Biochemist: What surface of the target, a DUF4440 domain-containing protein from Flavobacterium, does this 65-residue minibinder cover?

Structural biologist: A patch of strands and the loops beside them, mixing hydrophobic side chains, exposed backbone and charges. All structures and binding outcomes here are computed, not measured.

Biochemist: The target sequence is MLTSKKILYIFTALLTGATCFGQDLPQSVLQENEIVIDCDAFEIKSKLKEIDVQSLEFPIDQAILDDLKIQAEKEKPTIWRPSEFPNRIIVSKKRPIDIETAKSILQFHDKEKRRSLIRDFKKYNSGEMFYRSFPLSISKPIYSADGNYAVIGYSRGNNGGRILLYMRIENSWKVINNLKHWAY

The starting binder is SFSEKQILYIAMRVFMQDNGLDPFDIMDYSDFFGKNEGDKRFRKILKSPEFKELLKRLRKKLLKS

Structure prediction before any mutation:
Amino acid sequence: MLTSKKILYIFTALLTGATCFGQDLPQSVLQENEIVIDCDAFEIKSKLKEIDVQSLEFPIDQAILDDLKIQAEKEKPTIWRPSEFPNRIIVSKKRPIDIETAKSILQFHDKEKRRSLIRDFKKYNSGEMFYRSFPLSISKPIYSADGNYAVIGYSRGNNGGRILLYMRIENSWKVINNLKHWAY
Amino acid sequence: SFSEKQILYIAMRVFMQDNGLDPFDIMDYSDFFGKNEGDKRFRKILKSPEFKELLKRLRKKLLKS
């Protein structure tokens, strides 16, 4: 009883745990049907500088914010590679959404939702979509020096965005604050 | 370090995430401290044993500074 079945669960848990640690924090901002990712990582440095602890709806320790601002000074313009978002589509201004790839990724989603998304992707590729919630532009995570806190910023197409504060709780990242929100 | 009120707020956001709920539904800081009626959903969560245990663990983690 304890041999093969428990060995499989332990092995599966280790692989799942390694996969969970290998999946970085940016995956956590994805909603179910958000499969189109901007190749250019969202840059949070300047927006993070604008944040004052006194202006936050929910104050955090000033030392935490100061540390994250210091770490954010190391941020450089960078890109997302396809391997960093498996089963997603990385797009740029020069690369339209690959419709056949999108259909394949969405093959197990609700049929009506899939049809609607593909229609919108085609409009995007043809330049006929002015108001949109994609591509999703996601920052690289900025970690506190002790590794217990992180920030991610993102925007959804031209439909606004957020900067989120995460805390490491029991070997998992939990969002604990919305440091900034904007809408267009 | 975090105050008791801050820890309560963090615990609710963690609990919401752990249960597949939008943690930003509780962005109104005043709902946790009884200044309003508040959402019945939040009041029910505050009374639950699962939330109280989470809160106890977070207090141990966050009050020690």

Is any binding penalty predicted from S1->G/P23->L/L54->F?

Structural biologist: Yes, a penalty, so we keep the starting design. G1 retains the backbone hydrogen bond to target D61, but loop residue 23 leaves target V175, and F54 in helix 4 only grazes target E170. The binder shifts, costing R13 its hydrogen bond to the target's I176 backbone and F24 some packing. These losses may explain the drop.

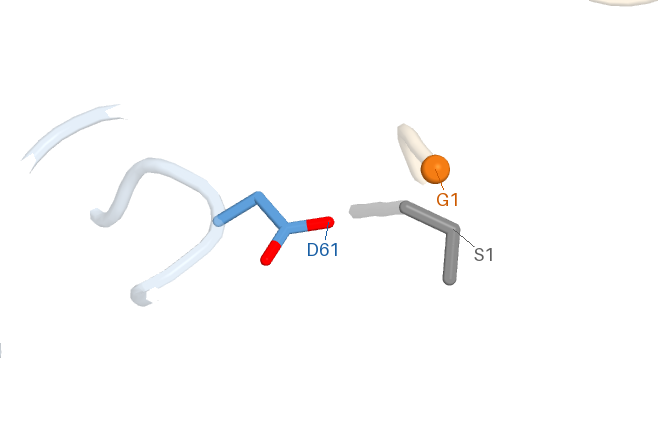
S1->G beside target D61, with the old side chain gray, the new one orange and target residues blue. Throughout, dashed lines are the polar contacts of just the one model drawn; the text goes by what most predictions agree on, which may be fewer bonds.

Biochemist: Is modelled binding impaired by M27->L/E37->N?

Structural biologist: No, it's about the same, and the starting design stays. Loop residue 27 gives up only a glancing touch on target E57, and position 37 in helix 2 has no steady target contact either way.

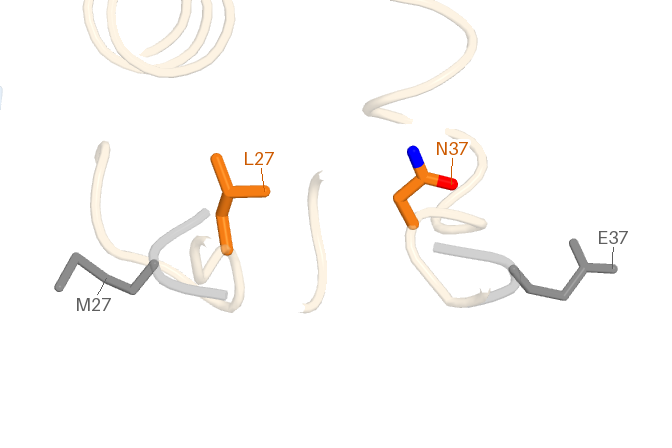
M27->L/E37->N, with the old binder laid onto the new pose and no target residue close enough to draw.

Biochemist: Would K5->E/L62->F make predicted binding worse or better?

Structural biologist: Better, and this becomes the running best. In helix 4, F62 packs against target M167 as leucine did, and an aromatic ring may suit that flexible, sulfur-containing side chain. Position 5 in helix 1 stays off the target. The contacts don't settle the cause, especially as S1 lets go of target D61, and L58 of target I169.

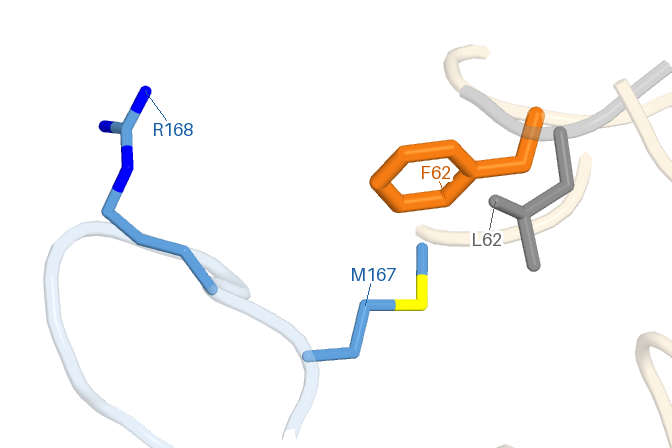
L62->F beside target M167 and R168.

Biochemist: Is the D22->T/F24->E/M27->L variant expected to bind more tightly or more loosely?

Structural biologist: Far more loosely, so it is dropped. All three sit in one loop. F24 lies against target L164, V175, N177 and N178, whereas glutamate finds no steady partner. Position 22 stays clear, the pose moves, and L27 meets target F11. Trading a ring for a charge on a partly hydrophobic patch is the likeliest cause.

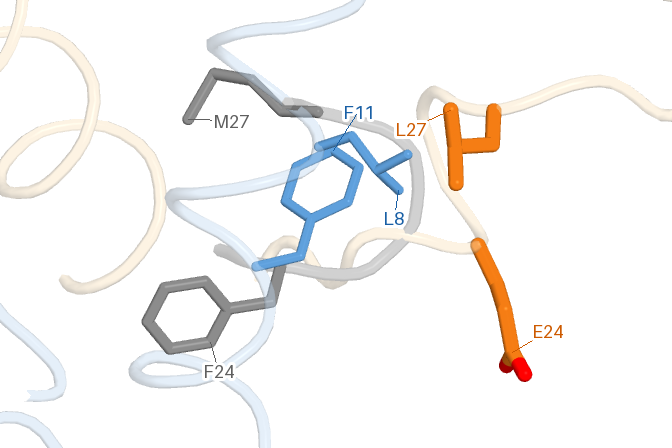
F24->E/M27->L with target L8 and F11, the old binder laid onto the new pose.

Biochemist: Where does S1->G/P23->L/G34->A land relative to the running best?

Structural biologist: Above it in the predictions, so all three carry forward. G1 restores the backbone hydrogen bond to target D61, while L23 loses proline's light touch on target V175. A34 contacts no target residue, though alanine could steady helix 2. The binder resettles: F2 gains target F58, and Y9 packs against target I176 and hydrogen-bonds to its backbone. Meanwhile F24 leaves target V175 and N177, and R13 loses a salt bridge to target E57. S1->G/P23->L also appeared in the first variant, so its effect seems to depend on the accompanying sequence.

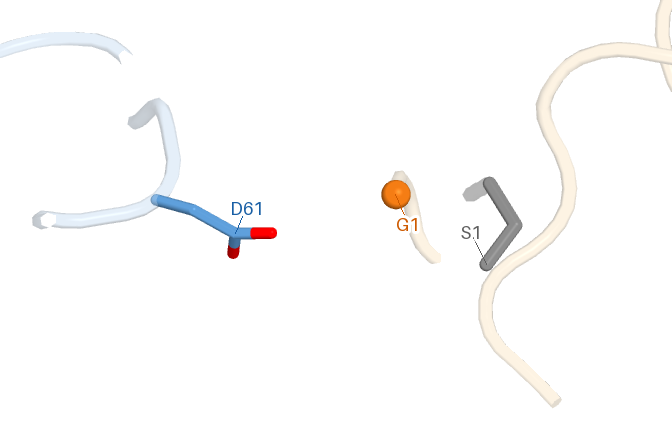
S1->G next to target D61.

Biochemist: Does M27->L/Y29->F/P49->K carry a predicted penalty?

Structural biologist: Yes, a large one, and the running best stands. L27 lies against target R162, L164 and N178, but M27's backbone hydrogen bond to target N177 is gone. In helix 2, Y29 rests on target F58 and P59, while F29 merely brushes target E57. Position 49 in helix 4 stays off the target. The shifted pose also separates F2 from target F58 and Y9 from target I176, which the new contacts apparently cannot offset.

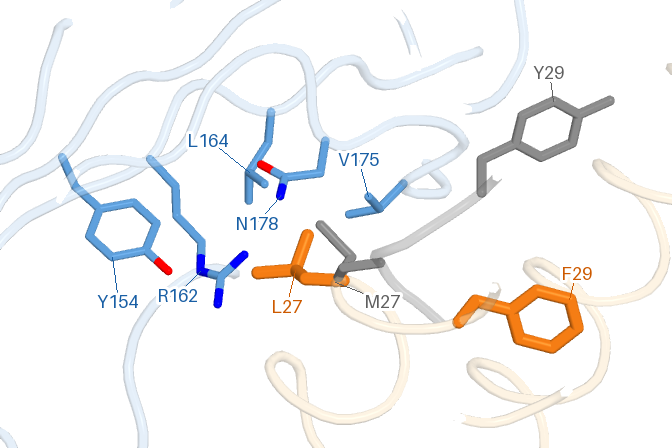
M27->L/Y29->F with target R162, L164 and N178 among the residues drawn, the old binder laid onto the new pose.

Biochemist: Does R43->E/K61->L impair binding in the model?

Structural biologist: Yes, severely, so neither is kept. Position 43 in helix 3 has no steady target contact, and 61 in helix 4 trades a faint touch on target N148 for one on target E170. Yet Y9 loses its hold on target I176 and N177. Both substitutions make the binder more negative, but the local contacts don't explain that distant loss.

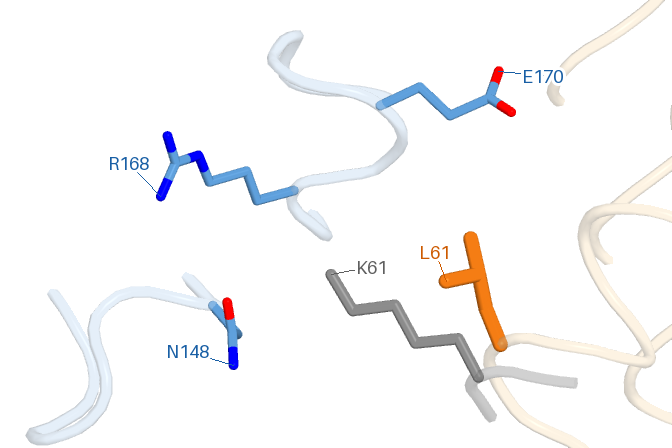
K61->L near target N148, R168 and E170.

Biochemist: And would F2->Y/D18->A be better or worse?

Structural biologist: Much worse, by prediction, and it is set aside. Near the binder's N-terminus, F2 nestles among target F58, I60, Y149 and M167. Tyrosine hydrogen-bonds to that Y149 but loses I60 as the pose shifts. In helix 1, alanine removes D18's salt bridge to target K174. Either the hydroxyl in a hydrophobic niche or the missing charge could be responsible.

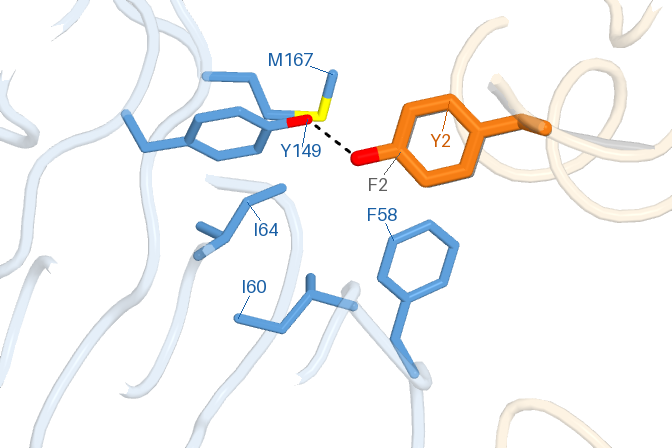
F2->Y among target F58, I60, I64, Y149 and M167, the old binder laid onto the new pose.

Biochemist: Is tighter or looser binding expected with V14->M/M27->F?

Structural biologist: Far looser, so we discard it. In the running best, V14 in helix 1 fits against target I169 and K174, and M27's backbone bonds to target N177. Methionine may be too long for valine's place, but the variant has no reliable placement on the target, so that remains a guess.

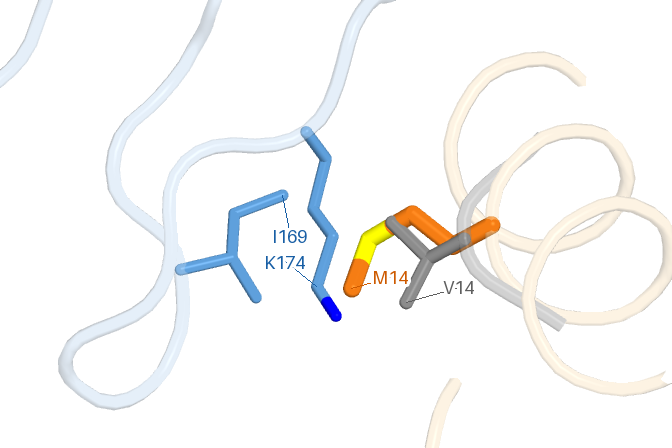
V14->M near target I169 and K174, with the variant laid onto the earlier design's pose.

Biochemist: How does Q17->L/D18->T/Y29->F compare with the running best?

Structural biologist: It is predicted far below it and goes no further. Q17 in helix 1 packs along target K174 and V175 and hydrogen-bonds to the latter's backbone, which leucine's side chain cannot do. Threonine lacks D18's charge for target K174, and Y29 loses its hydroxyl. The pose is too uncertain to show what replaces the old contacts.

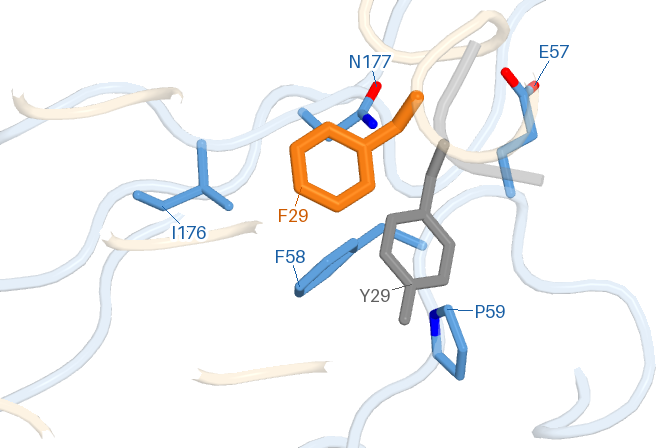
Y29->F with target E57, F58, P59, I176 and N177, the variant laid onto the earlier design's pose.

Biochemist: Any computed penalty from I10->V/Q17->L/Y29->D?

Structural biologist: A heavy one, leaving the running best unchanged. I10 in helix 1 reaches target F58, M167 and I176, and valine is shorter. Position 17 again loses its amide, and aspartate replaces the ring resting on target F58 and P59. Each could plausibly hurt, but no dependable pose emerges.

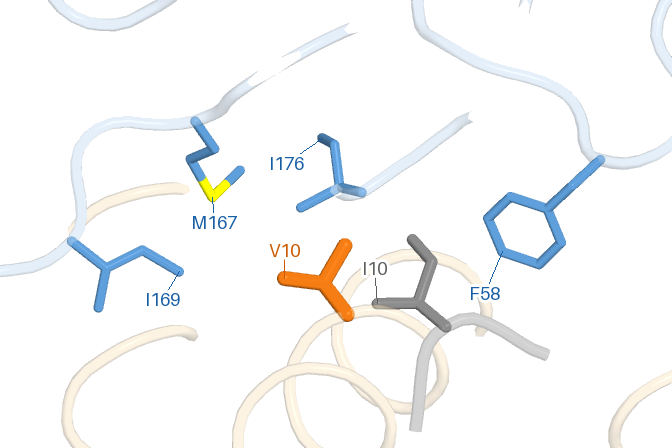
I10->V amid target F58, M167, I169 and I176.

Biochemist: Is predicted binding impaired by Q17->N/M27->E/R57->K?

Structural biologist: Yes, greatly, so these are left behind. Binder N17 keeps an amide but seems too short, barely reaching target V175 and losing the hydrogen bond. E27 drops the bond to target N177, and Y9 comes away from target I176 and N177. In helix 4, K57 preserves arginine's salt bridge to target E170, making it the least obvious suspect.

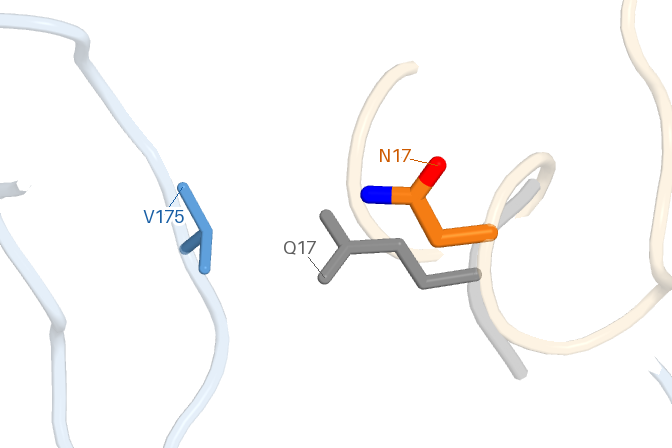
Q17->N beside target V175, the old binder laid onto the new pose.

Biochemist: Would M27->F/Y29->F/K64->P help or hurt?

Structural biologist: It is predicted to hurt a great deal and isn't adopted. F27 packs on target V175, N177 and N178, but without the backbone hydrogen bond. F29 keeps target F58 and exchanges target P59 for E57. Near the binder's C-terminus, proline removes K64's salt bridge to target D61, and Q6 loses its bond to the target's P59 backbone. Extra packing seems a poor substitute for those polar links.

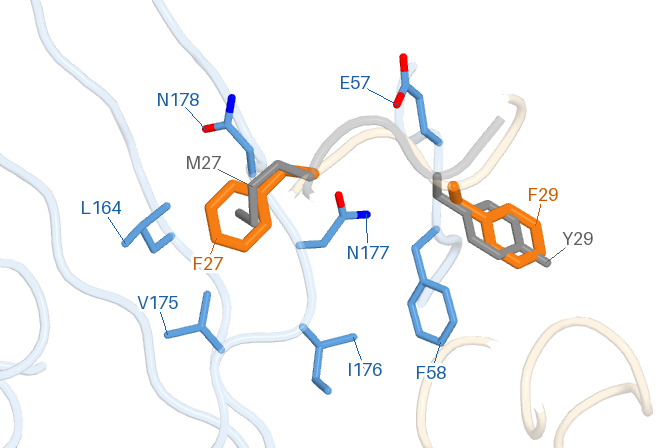
M27->F/Y29->F with target residues including F58, V175, N177 and N178, the old binder laid onto the new pose.

Biochemist: Should Y9->R/V14->I/I26->G bind more tightly or more loosely?

Structural biologist: Much more loosely in the model, so it is rejected. Y9 in helix 1 spans target F58, I176 and N177, hydrogen-bonding to the latter two, while arginine retains only the F58 packing. I14 adds target I176 to valine's contacts, and loop position 26 remains marginal. The pose shifts, taking F2 and Y29 off target F58. Losing Y9's combination of ring and hydroxyl is a plausible cause.

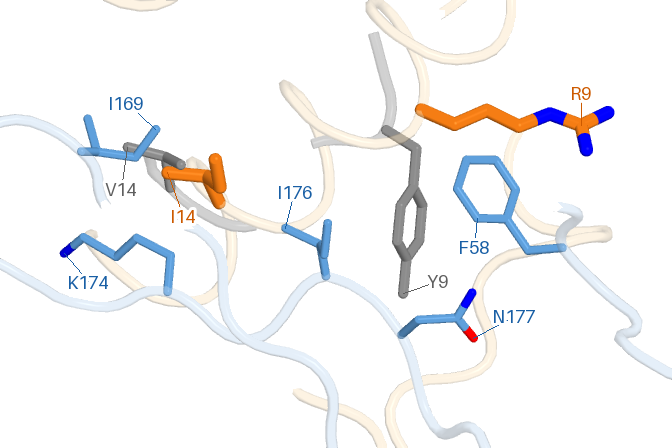
Y9->R/V14->I with target F58, I169, K174, I176 and N177.

Biochemist: Where does F2->Y/Y9->R land?

Structural biologist: Far below the running best, by prediction, so it isn't retained. Y2 hydrogen-bonds to target Y149 but loses phenylalanine's packing, and R9 again holds only target F58. As the binder moves, its I10 leaves target M167 and I176, and Y29 leaves target F58. The hydrophobic center appears to come apart, though neither substitution is tested alone.

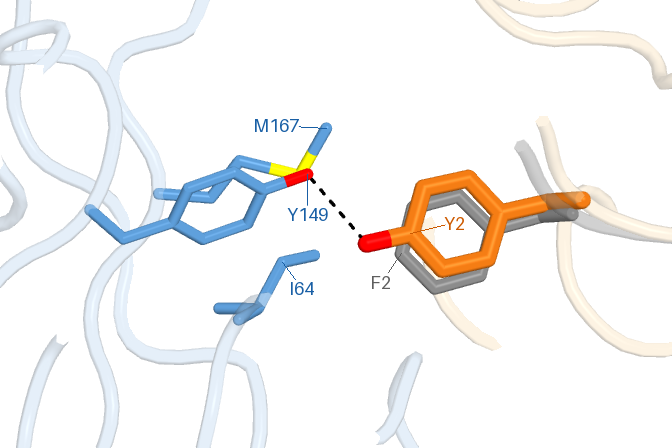
F2->Y with target I64, Y149 and M167, the old binder laid onto the new pose.

Biochemist: Which design is best overall?

Structural biologist: The one carrying S1->G/K5->E/P23->L/G34->A/L62->F. It is predicted to bind better than the start, with a confidently modelled interface.

Its sequence is GFSEEQILYIAMRVFMQDNGLDLFDIMDYSDFFAKNEGDKRFRKILKSPEFKELLKRLRKKFLKS

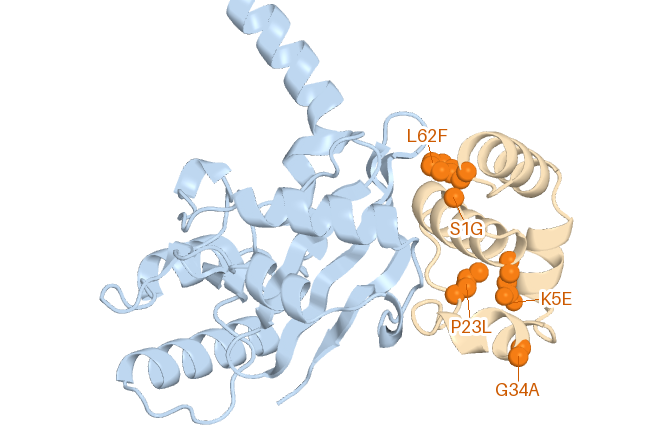
The final complex, with the target pale blue, the binder pale orange and side chains that differ from the start as orange spheres.

Biochemist: What does this target want from a binder?

Structural biologist: The predictions favor hydrophobic cover for target F58, M167, I169 and I176, supplied by the binder's F2, I10, V14, Y29, L58 and F62. They also favor hydrogen bonds to the strand at target V175 to N177, from Y9, R13, the long amide of Q17 and the backbone of M27. At the other side, G1 and Q6 bond to target D61 and P59. Complementary charges complete the interface: D18 for target K174, a positive residue at 57 for target E170, and K64 for target D61.

Since substitutions came in groups, individual blame is tentative. Still, the predictions argue against a hydroxyl at binder position 2, arginine at 9, a shorter or nonpolar residue at 17, removing the charge at 18, replacing Y29, and trading the backbone bond at 27 for extra packing.